# Design review: a minibinder for an Aha1-like domain

The binder covers a mixed surface, where hydrophobic strand residues lie between an acidic loop and a partly polar helix. The target is the Activator of Hsp90 ATPase homologue 1/2-like C-terminal domain-containing protein from Micrococcales. All structures here are computed, and every effect on binding is a prediction drawn from them, with nothing measured.

Target sequence: MTDLGYDIERTFDAPRDLVWKMWTDPQHFSYWWGGTAVDVPLESITFDVRPGGVWNAQMVGEGWSINWVGEFWEVDEPEKLVIAFTDDASNPARDTFTVVLTEHGDGTHMLLQQRGGNLTAEQYEQAREGTASFMDAMAERLAEVQTS

Starting binder, 74 residues: EVLSLEEILKRIGESFEEEVREAIEELRETGKAVTLRVAPSVRVVITYDEDDYIVFYIFFGGAFRIFVLEEKRR

Computed backbone of the complex, before any changes:
Amino acid sequence: MTDLGYDIERTFDAPRDLVWKMWTDPQHFSYWWGGTAVDVPLESITFDVRPGGVWNAQMVGEGWSINWVGEFWEVDEPEKLVIAFTDDASNPARDTFTVVLTEHGDGTHMLLQQRGGNLTAEQYEQAREGTASFMDAMAERLAEVQTS
Amino acid sequence: EVLSLEEILKRIGESFEEEVREAIEELRETGKAVTLRVAPSVRVVITYDEDDYIVFYIFFGGAFRIFVLEEKRR
Repeated sequence: MTDLGYDIERTFDAPRDLVWKMWTDPQHFSYWWGGTAVDVPLESITFDVRPGGVWNAQMVGEGWSINWVGEFWEVDEPEKLVIAFTDDASNPARDTFTVVLTEHGDGTHMLLQQRGGNLTAEQYEQAREGTASFMDAMAERLAEVQTS
Repeated sequence: EVLSLEEILKRIGESFEEEVREAIEELRETGKAVTLRVAPSVRVVITYDEDDYIVFYIFFGGAFRIFVLEEKRR
């Protein structure tokens, strides 16, 4: 039950320190998280990148917003990041993102895991598909940063 | 993706059918997006797209899927 979740593995043509920044630098995170269908305003992001530091962001559309609040649980730069988060701070339940980065030739292999046990297996499969679609935007941002 | 309401409810949770139908009626009456919380990390936003189709954003712990309801305009 508590082990329900999903994994995504993906290799990016970018050095590990830059992939790390996709997760830890608000200017980059705001570009790729949510893909193109929602806005993640840079001004909504607060990342205090240290164990126990604040992790906050919003997803915004016309007439609605989702406020994501949480904290960094582990920060082992540039290898491992664990973020706990929720959209309902009044409820103690949290999901976690675990990001593990390893060098892969001139690029980076990323293992992304989401866990928390608040979703059904079918819902975690939907979450995996959604998150996987955001990874294309991350790859695009990585390429853009390296050529500009 | 275009789905029937029945197919969308399988992704949300079939126990929420009444709440989802009420939200669709509210959207039709007001023209304003309706947000439902179905679990701590799962939210559903029901709104119109640019072509006035009803669209579901289903948020699953930081990610989302978008589904267009098979039925057209009000």

The binder presents four strands. Its V45, Y57 and F59 gather around target W64, while its F64 reaches target V38, M59 and F134. Binder F60 and A63 lie along the target helix. Binder R37, R43 and R65 form salt bridges with target D88, D87 and E129, respectively. All mutations below are in the binder.

## Round 1: F60Y/G62R

The F60Y/G62R mutant should bind less avidly than the starting design, which is kept. Binder F60 originally rests against target Q123, Q126 and A127, and G62 only grazes a hydrophobic pocket that includes target W33, F85 and F134. The mutant cannot be placed reliably, so its contacts offer no explanation. Burying a charged arginine in that pocket is plausibly costly, but the tyrosine may also contribute.

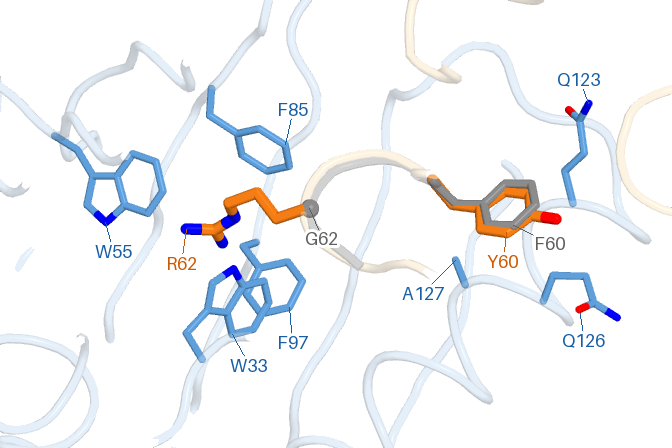
G62R and F60Y near target W33, F85, Q123 and Q126, with old side chains in gray, new ones in orange and target residues in blue. Here and below, any dashes link polar atoms that lie close in one sampled model; only those that persist from model to model count as bonds in the text.

## Round 2: Y57H/F60R

According to the prediction, Y57H/F60R makes the binder much worse at holding the target, and the pair is dropped. Binder Y57 normally covers target V38 and W64, and F60 lies on the helix. The model again finds no dependable binding arrangement. Making both side chains more polar may sacrifice too much nonpolar contact.

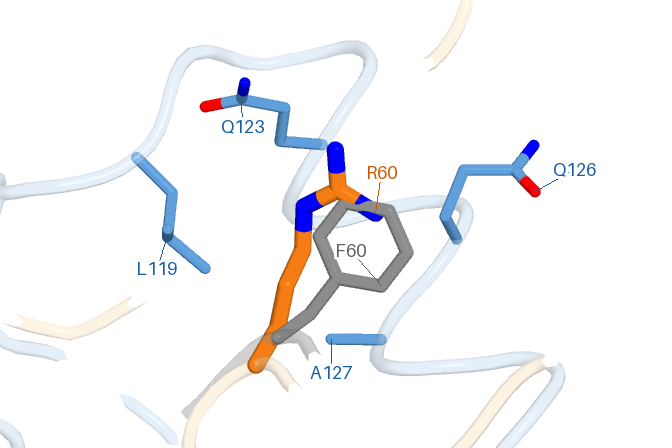
F60R, laid onto the earlier design's pose, beside target L119, Q123, Q126 and A127.

## Round 3: R11Y/F59I/F60W

The predicted effect of R11Y/F59I/F60W on binding is detrimental, so the starting design stays. Binder Y11 leans on target Q126, which the arginine only brushed, and W60 keeps the phenylalanine's helix partners. Binder I59 retains target I66 and reaches W68, but gives up M59 and W64. Binder A63 also loses target F134, and R65 its packing against E129. Thinner coverage of the hydrophobic strands may be part of the cost.

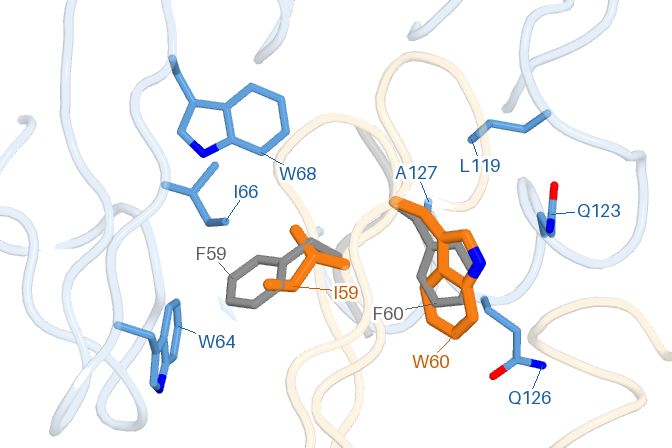
F60W and F59I with target W64, I66, W68, Q123, Q126 and A127.

## Round 4: V45I/Y57R

For V45I/Y57R, the computed verdict is roughly neutral, and neither mutation is adopted. The longer binder I45 adds target I66 to its contact with W64. Binder R57 stays against target W64 and trades V38 for a hydrogen bond to the A37 backbone. Elsewhere, binder R37 loses its salt bridge to target D88. These gains and losses may cancel.

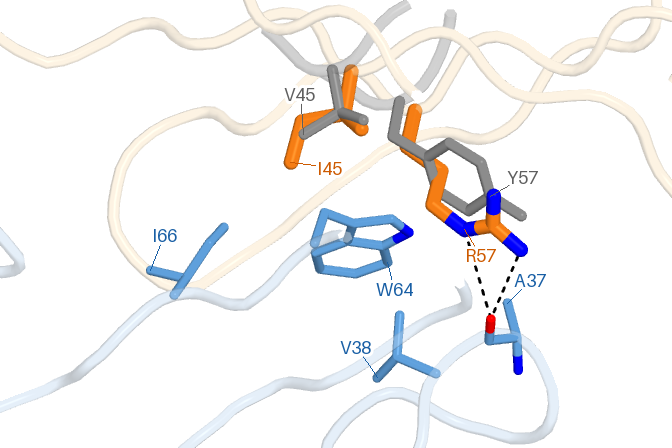
Y57R and V45I with target A37, V38, W64 and I66.

## Round 5: F60Q/V68T

Carrying F60Q/V68T, the binder improves in predicted binding and becomes the best design so far. Binder Q60 keeps target Q123 and exchanges Q126 and A127 for L119, so an uncharged polar side chain appears acceptable at this partly polar edge. Binder position 68, on the fourth strand, makes no lasting target contact as valine or threonine. The contacts do not show which mutation helps.

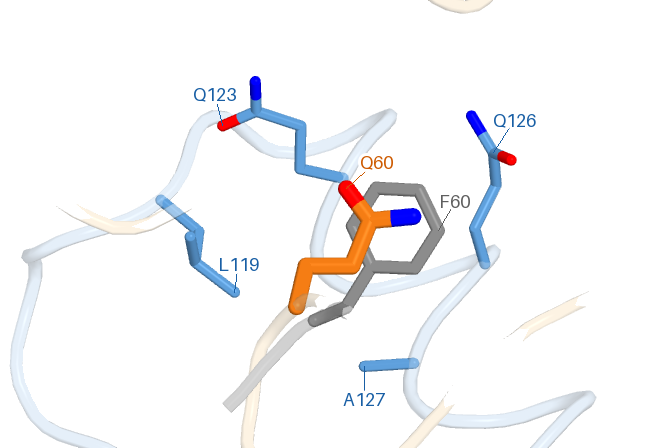
F60Q with target L119, Q123, Q126 and A127.

## Round 6: K32E/G61A

Against the target, the K32E/G61A variant is expected to perform worse than the best design so far, and it is set aside. Binder loop position 32 stays off the interface despite its charge reversal. Binder A61, in the turn between the third and fourth strands, keeps the glycine's backbone hydrogen bond to target Q114. Next to it, binder Q60 loses target L119 and G62 loses a backbone hydrogen bond to target W33, suggesting that the turn sits differently in this combination.

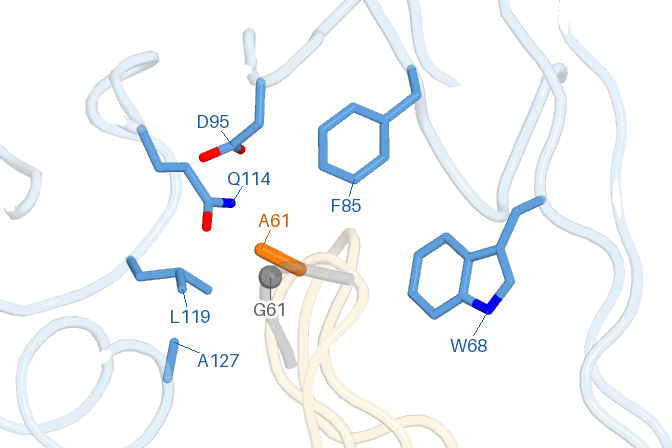
G61A among target W68, F85, D95, Q114 and L119.

## Round 7: P40V/Q60F/F64V

The P40V/Q60F/F64V mutant should bind more avidly than the best design so far, and it takes over, retaining T68. Binder F60 returns to target Q123, Q126 and A127. The smaller binder V64 keeps target V38 and F134 but releases G34, A37 and M59.

Binder V40 settles against target N91, which the proline hardly reached. Alongside, binder S41 gains target W68 and a backbone hydrogen bond to D87, and binder V42 meets target L119. Removing the proline may let this loop seat more closely, outweighing the loss of binder G62's bond to target W33 and A63's contact with F134. No mutation is isolated, however.

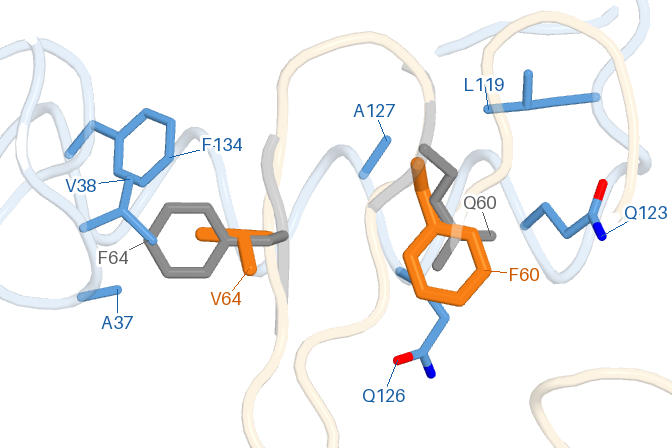
F64V and Q60F with target V38, F134, Q123, Q126 and A127.

## Round 8: A33P/G61A/I66V

According to the prediction, A33P/G61A/I66V makes the binder far worse at holding the target, and it is discarded. Binder P33 presses on target G63 and W64, which the alanine only skimmed. Binder A61 adds target L119 to its Q114 bond, and V66 keeps the isoleucine's contact with target A37. Yet binder V40 loses target N91, and S41 loses both W68 and D87. The new contacts may come at the price of unseating that loop.

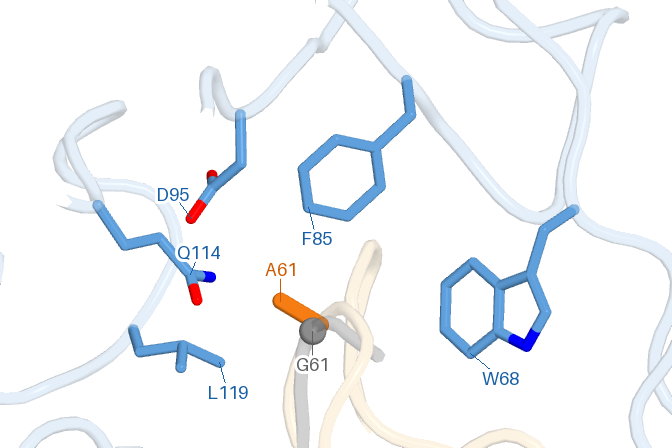
G61A with target W68, F85, D95, Q114 and L119.

## Round 9: V42I/G61A

The modeled effect of V42I/G61A on binding is unfavorable, leaving the round 7 design in place. Binder I42, on the second strand, touches target L119 as the valine did. Binder A61 keeps its bond to target Q114 and also reaches L119, while binder S41 loses target W68. Two enlarged side chains around the same leucine could crowd the site.

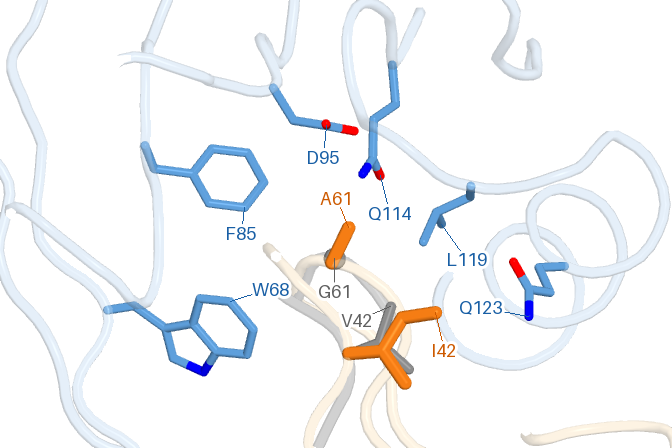
G61A and V42I with target W68, D95, Q114, L119 and Q123.

## Round 10: A33P/V42I

For A33P/V42I, the computed verdict is a large loss, and the pair is rejected. Binder P33 again meets target G63 and W64, and I42 extends from target L119 to Q123. Binder S41 exchanges target W68 and D87 for L119 and a hydrogen bond to D95, while binder A63 gains target T131. Both A33P variants lose the S41 bond to target D87, so the rigid proline may shift how the binder sits.

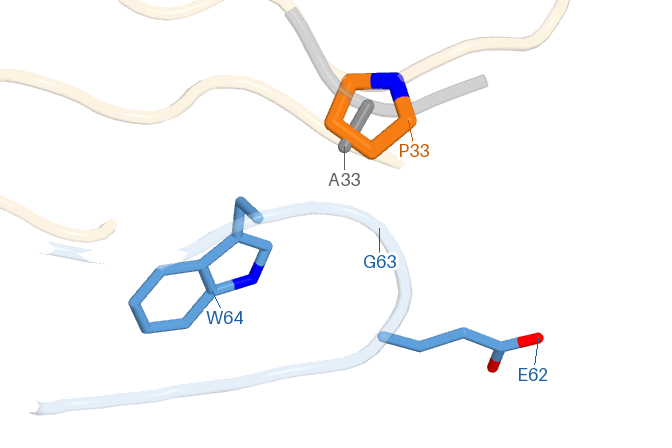
A33P beside target E62, G63 and W64.

## Round 11: T47V/Y57Q/F59L

Carrying T47V/Y57Q/F59L, the binder is severely impaired in predicted binding, and none of these mutations is kept. Binder position 47 stays clear of the target with either residue. Binder Q57 hydrogen bonds to target W64 but abandons V38. Binder L59 holds target W64 and I66 while losing V38, M59 and W68, and binder V64 loses target F134. The smaller side chains probably cover this hydrophobic patch less fully than the aromatic rings.

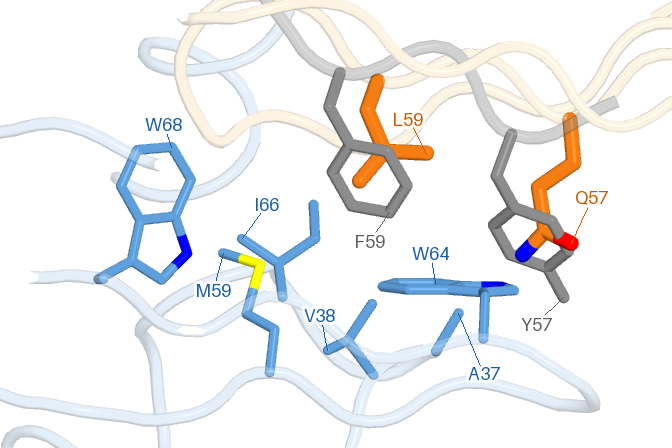
F59L and Y57Q with target V38, M59, W64, I66 and W68.

## Round 12: G62L/R65Q

Against the target, the G62L/R65Q variant is predicted to perform far worse than the best design so far, which stands. Binder L62 fills the pocket that glycine only grazed, touching target W33, W55, M59, W68, F85 and F97 and making a backbone hydrogen bond to W33. Binder Q65 reduces the salt bridge with target E129 to a hydrogen bond, and touches Q126 without bonding to it.

Binder V40 loses target N91, and S41 moves from target W68 and D87 to D95 and G117. The filled pocket apparently cannot make up for the lost charge pair, the displaced loop, or both.

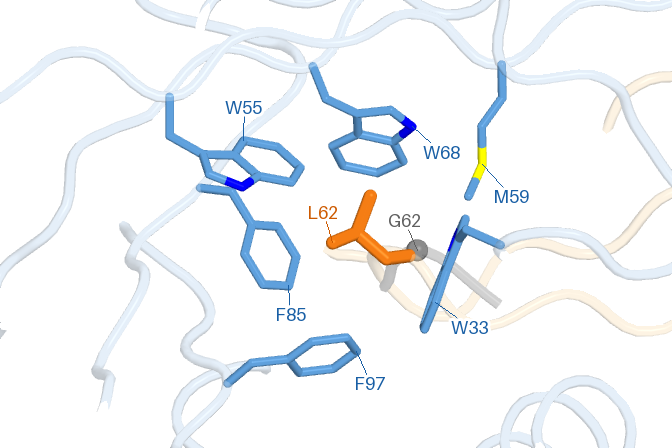
G62L among target W33, W55, M59, W68, F85 and F97.

## Round 13: S41G/G61A

The S41G/G61A mutant should bind more avidly than the best design so far, and it replaces that design. Binder G41 gives up target W68 but preserves the backbone hydrogen bond to D87. Binder A61 keeps its bond to target Q114 and now nestles against both D95 and L119. Every earlier G61A variant retained S41 and fared worse, so removing the serine may make room for the alanine's methyl group. S41G could also help by itself, as neither mutation is tested alone.

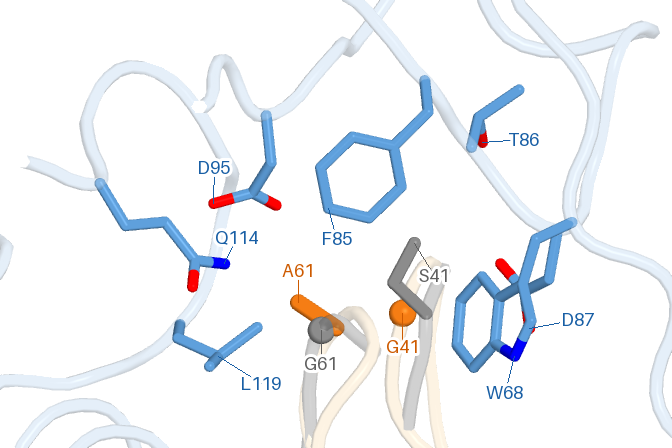
G61A and S41G with target W68, D87, D95, Q114 and L119.

## Round 14: V40H/G41E

According to the prediction, V40H/G41E makes the binder worse at holding the target, so V40 and G41 remain. Binder H40 gains a hydrogen bond to target N91 but leaves D88. Binder E41 touches target N118 and forfeits the backbone bond to D87. Binder V42 also loses target L119, and A61 loses D95. A long, negative side chain probably suits this tight, acidic spot poorly.

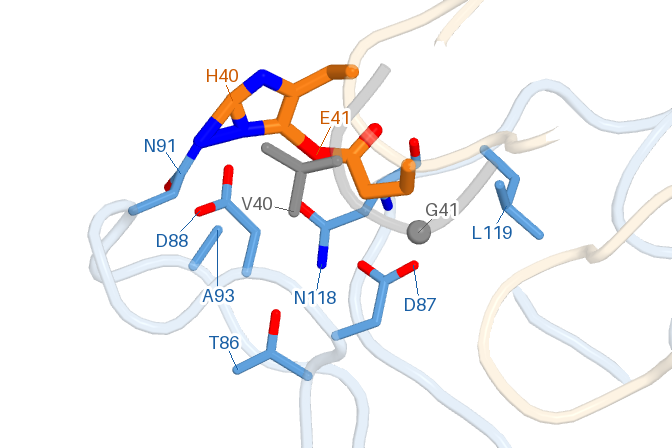
V40H and G41E with target D87, D88, N91, N118 and L119.

## Round 15: R43Y/F67T

The expected effect of R43Y/F67T on binding is detrimental, and the pair is not carried forward. Binder Y43 keeps target I66 but loses the arginine's salt bridge and hydrogen bond to D87. Binder T67 gives up a faint contact with target Q126. Binder R11 gains hydrogen bonds to target Q123 and Q126, but R37 loses its salt bridge to D88 and V42 leaves L119. Weaker charge pairing with the acidic loop is a likely cause.

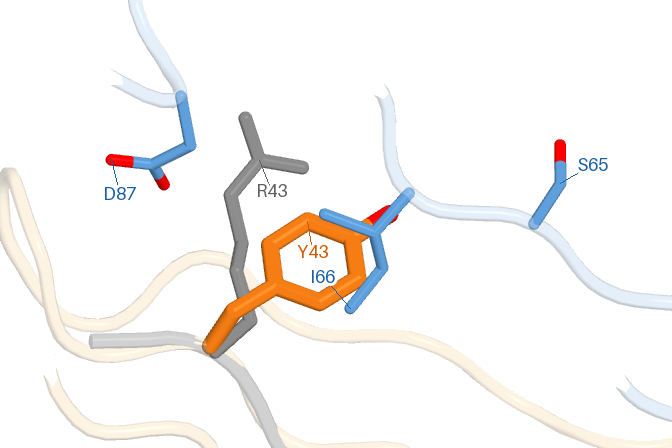
R43Y with target S65, I66 and D87.

## Round 16: F59Y/R65Y

For F59Y/R65Y, the computed verdict is a large loss, and the round 13 design stays. Binder Y59 keeps target M59, W64 and I66 but loses V38 and W68. Binder Y65 hydrogen bonds to the backbone of target Q126 and G130 but cannot form the E129 salt bridge. Binder V40, Y57 and A61 lose target N91, V38 and D95, respectively, while binder I12 gains target Q123 and V40 gains N118. The hydroxyl in a hydrophobic patch and the missing charge could each be costly.

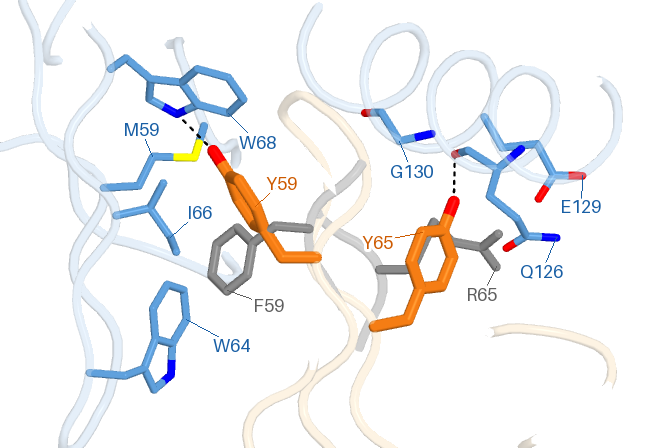
F59Y and R65Y with target M59, W64, I66, W68, Q126, E129 and G130.

## Round 17: Y57I/F60S/R65K

Carrying Y57I/F60S/R65K, the binder is greatly impaired in predicted binding, and the variant is dropped. Binder I57 keeps target W64 but loses V38, and S60 reaches only target A127. Binder K65 preserves the salt bridge to target E129 but not the hydrogen bond to Q126. Binder V64 gains target M59, while F59 loses W68 and A61 loses D95. The shortened side chains seem to leave too much surface uncovered, even with the charge retained.

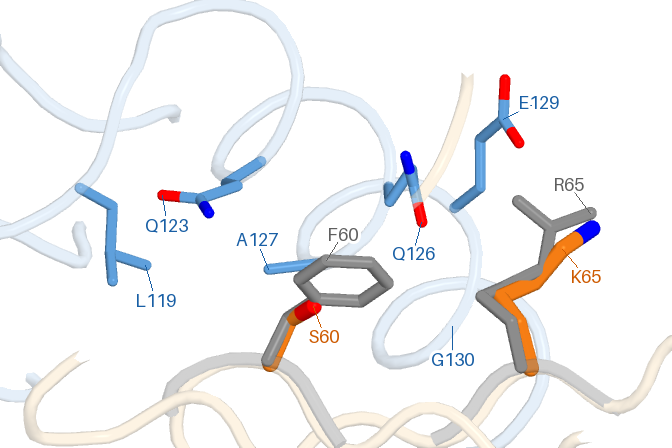
F60S and R65K with target L119, Q123, Q126, A127, E129 and G130.

## The final design

The overall best is the round 13 design, which carries P40V/S41G/G61A/F64V/V68T. It is predicted to bind far better than the start, with a confidently modeled interface.

Final sequence: EVLSLEEILKRIGESFEEEVREAIEELRETGKAVTLRVAVGVRVVITYDEDDYIVFYIFFAGAVRIFTLEEKRR

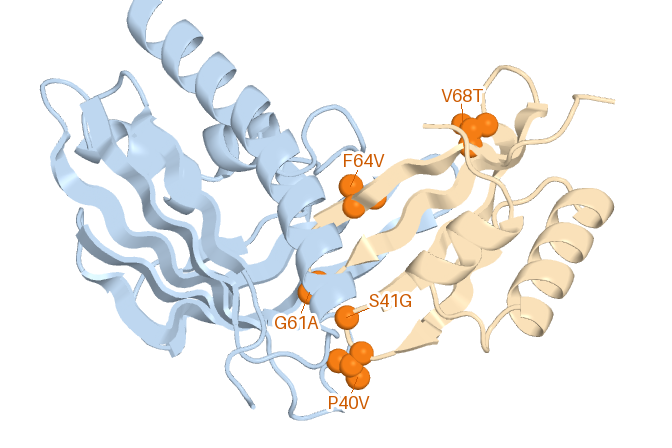
The whole final complex, with the target in pale blue, the binder in pale orange and side chains that differ from the start as orange spheres.

## What this target wants

Because every round combines mutations, preferences at single positions are inferences. The predictions favor aromatic cover over the target's hydrophobic patch: binder F59 across target V38, M59, W64, I66 and W68, flanked by binder Y57 and V45. Valine suffices at binder position 64, against target V38 and F134. Along the helix, binder F60 serves well and glutamine is also tolerated.

The predictions also favor arginines facing the acidic edges, with binder R37 on target D88, R43 on D87, and R65 on E129 and Q126. Between these edges, they favor compact residues: binder V40 against target D88 and N91, G41 bonded through its backbone to D87, and V42 on L119. Binder A61, beside target D95, Q114 and L119, appears in an improved design only together with G41.

The combinations to avoid are those with proline at binder position 33, isoleucine at 42, glutamate at 41, arginine or leucine at 62, or a replacement for R43, F59 or R65. In these models, added contacts, even a filled hydrophobic pocket, do not pay off when the binder also loses its hold on the target's acidic loop.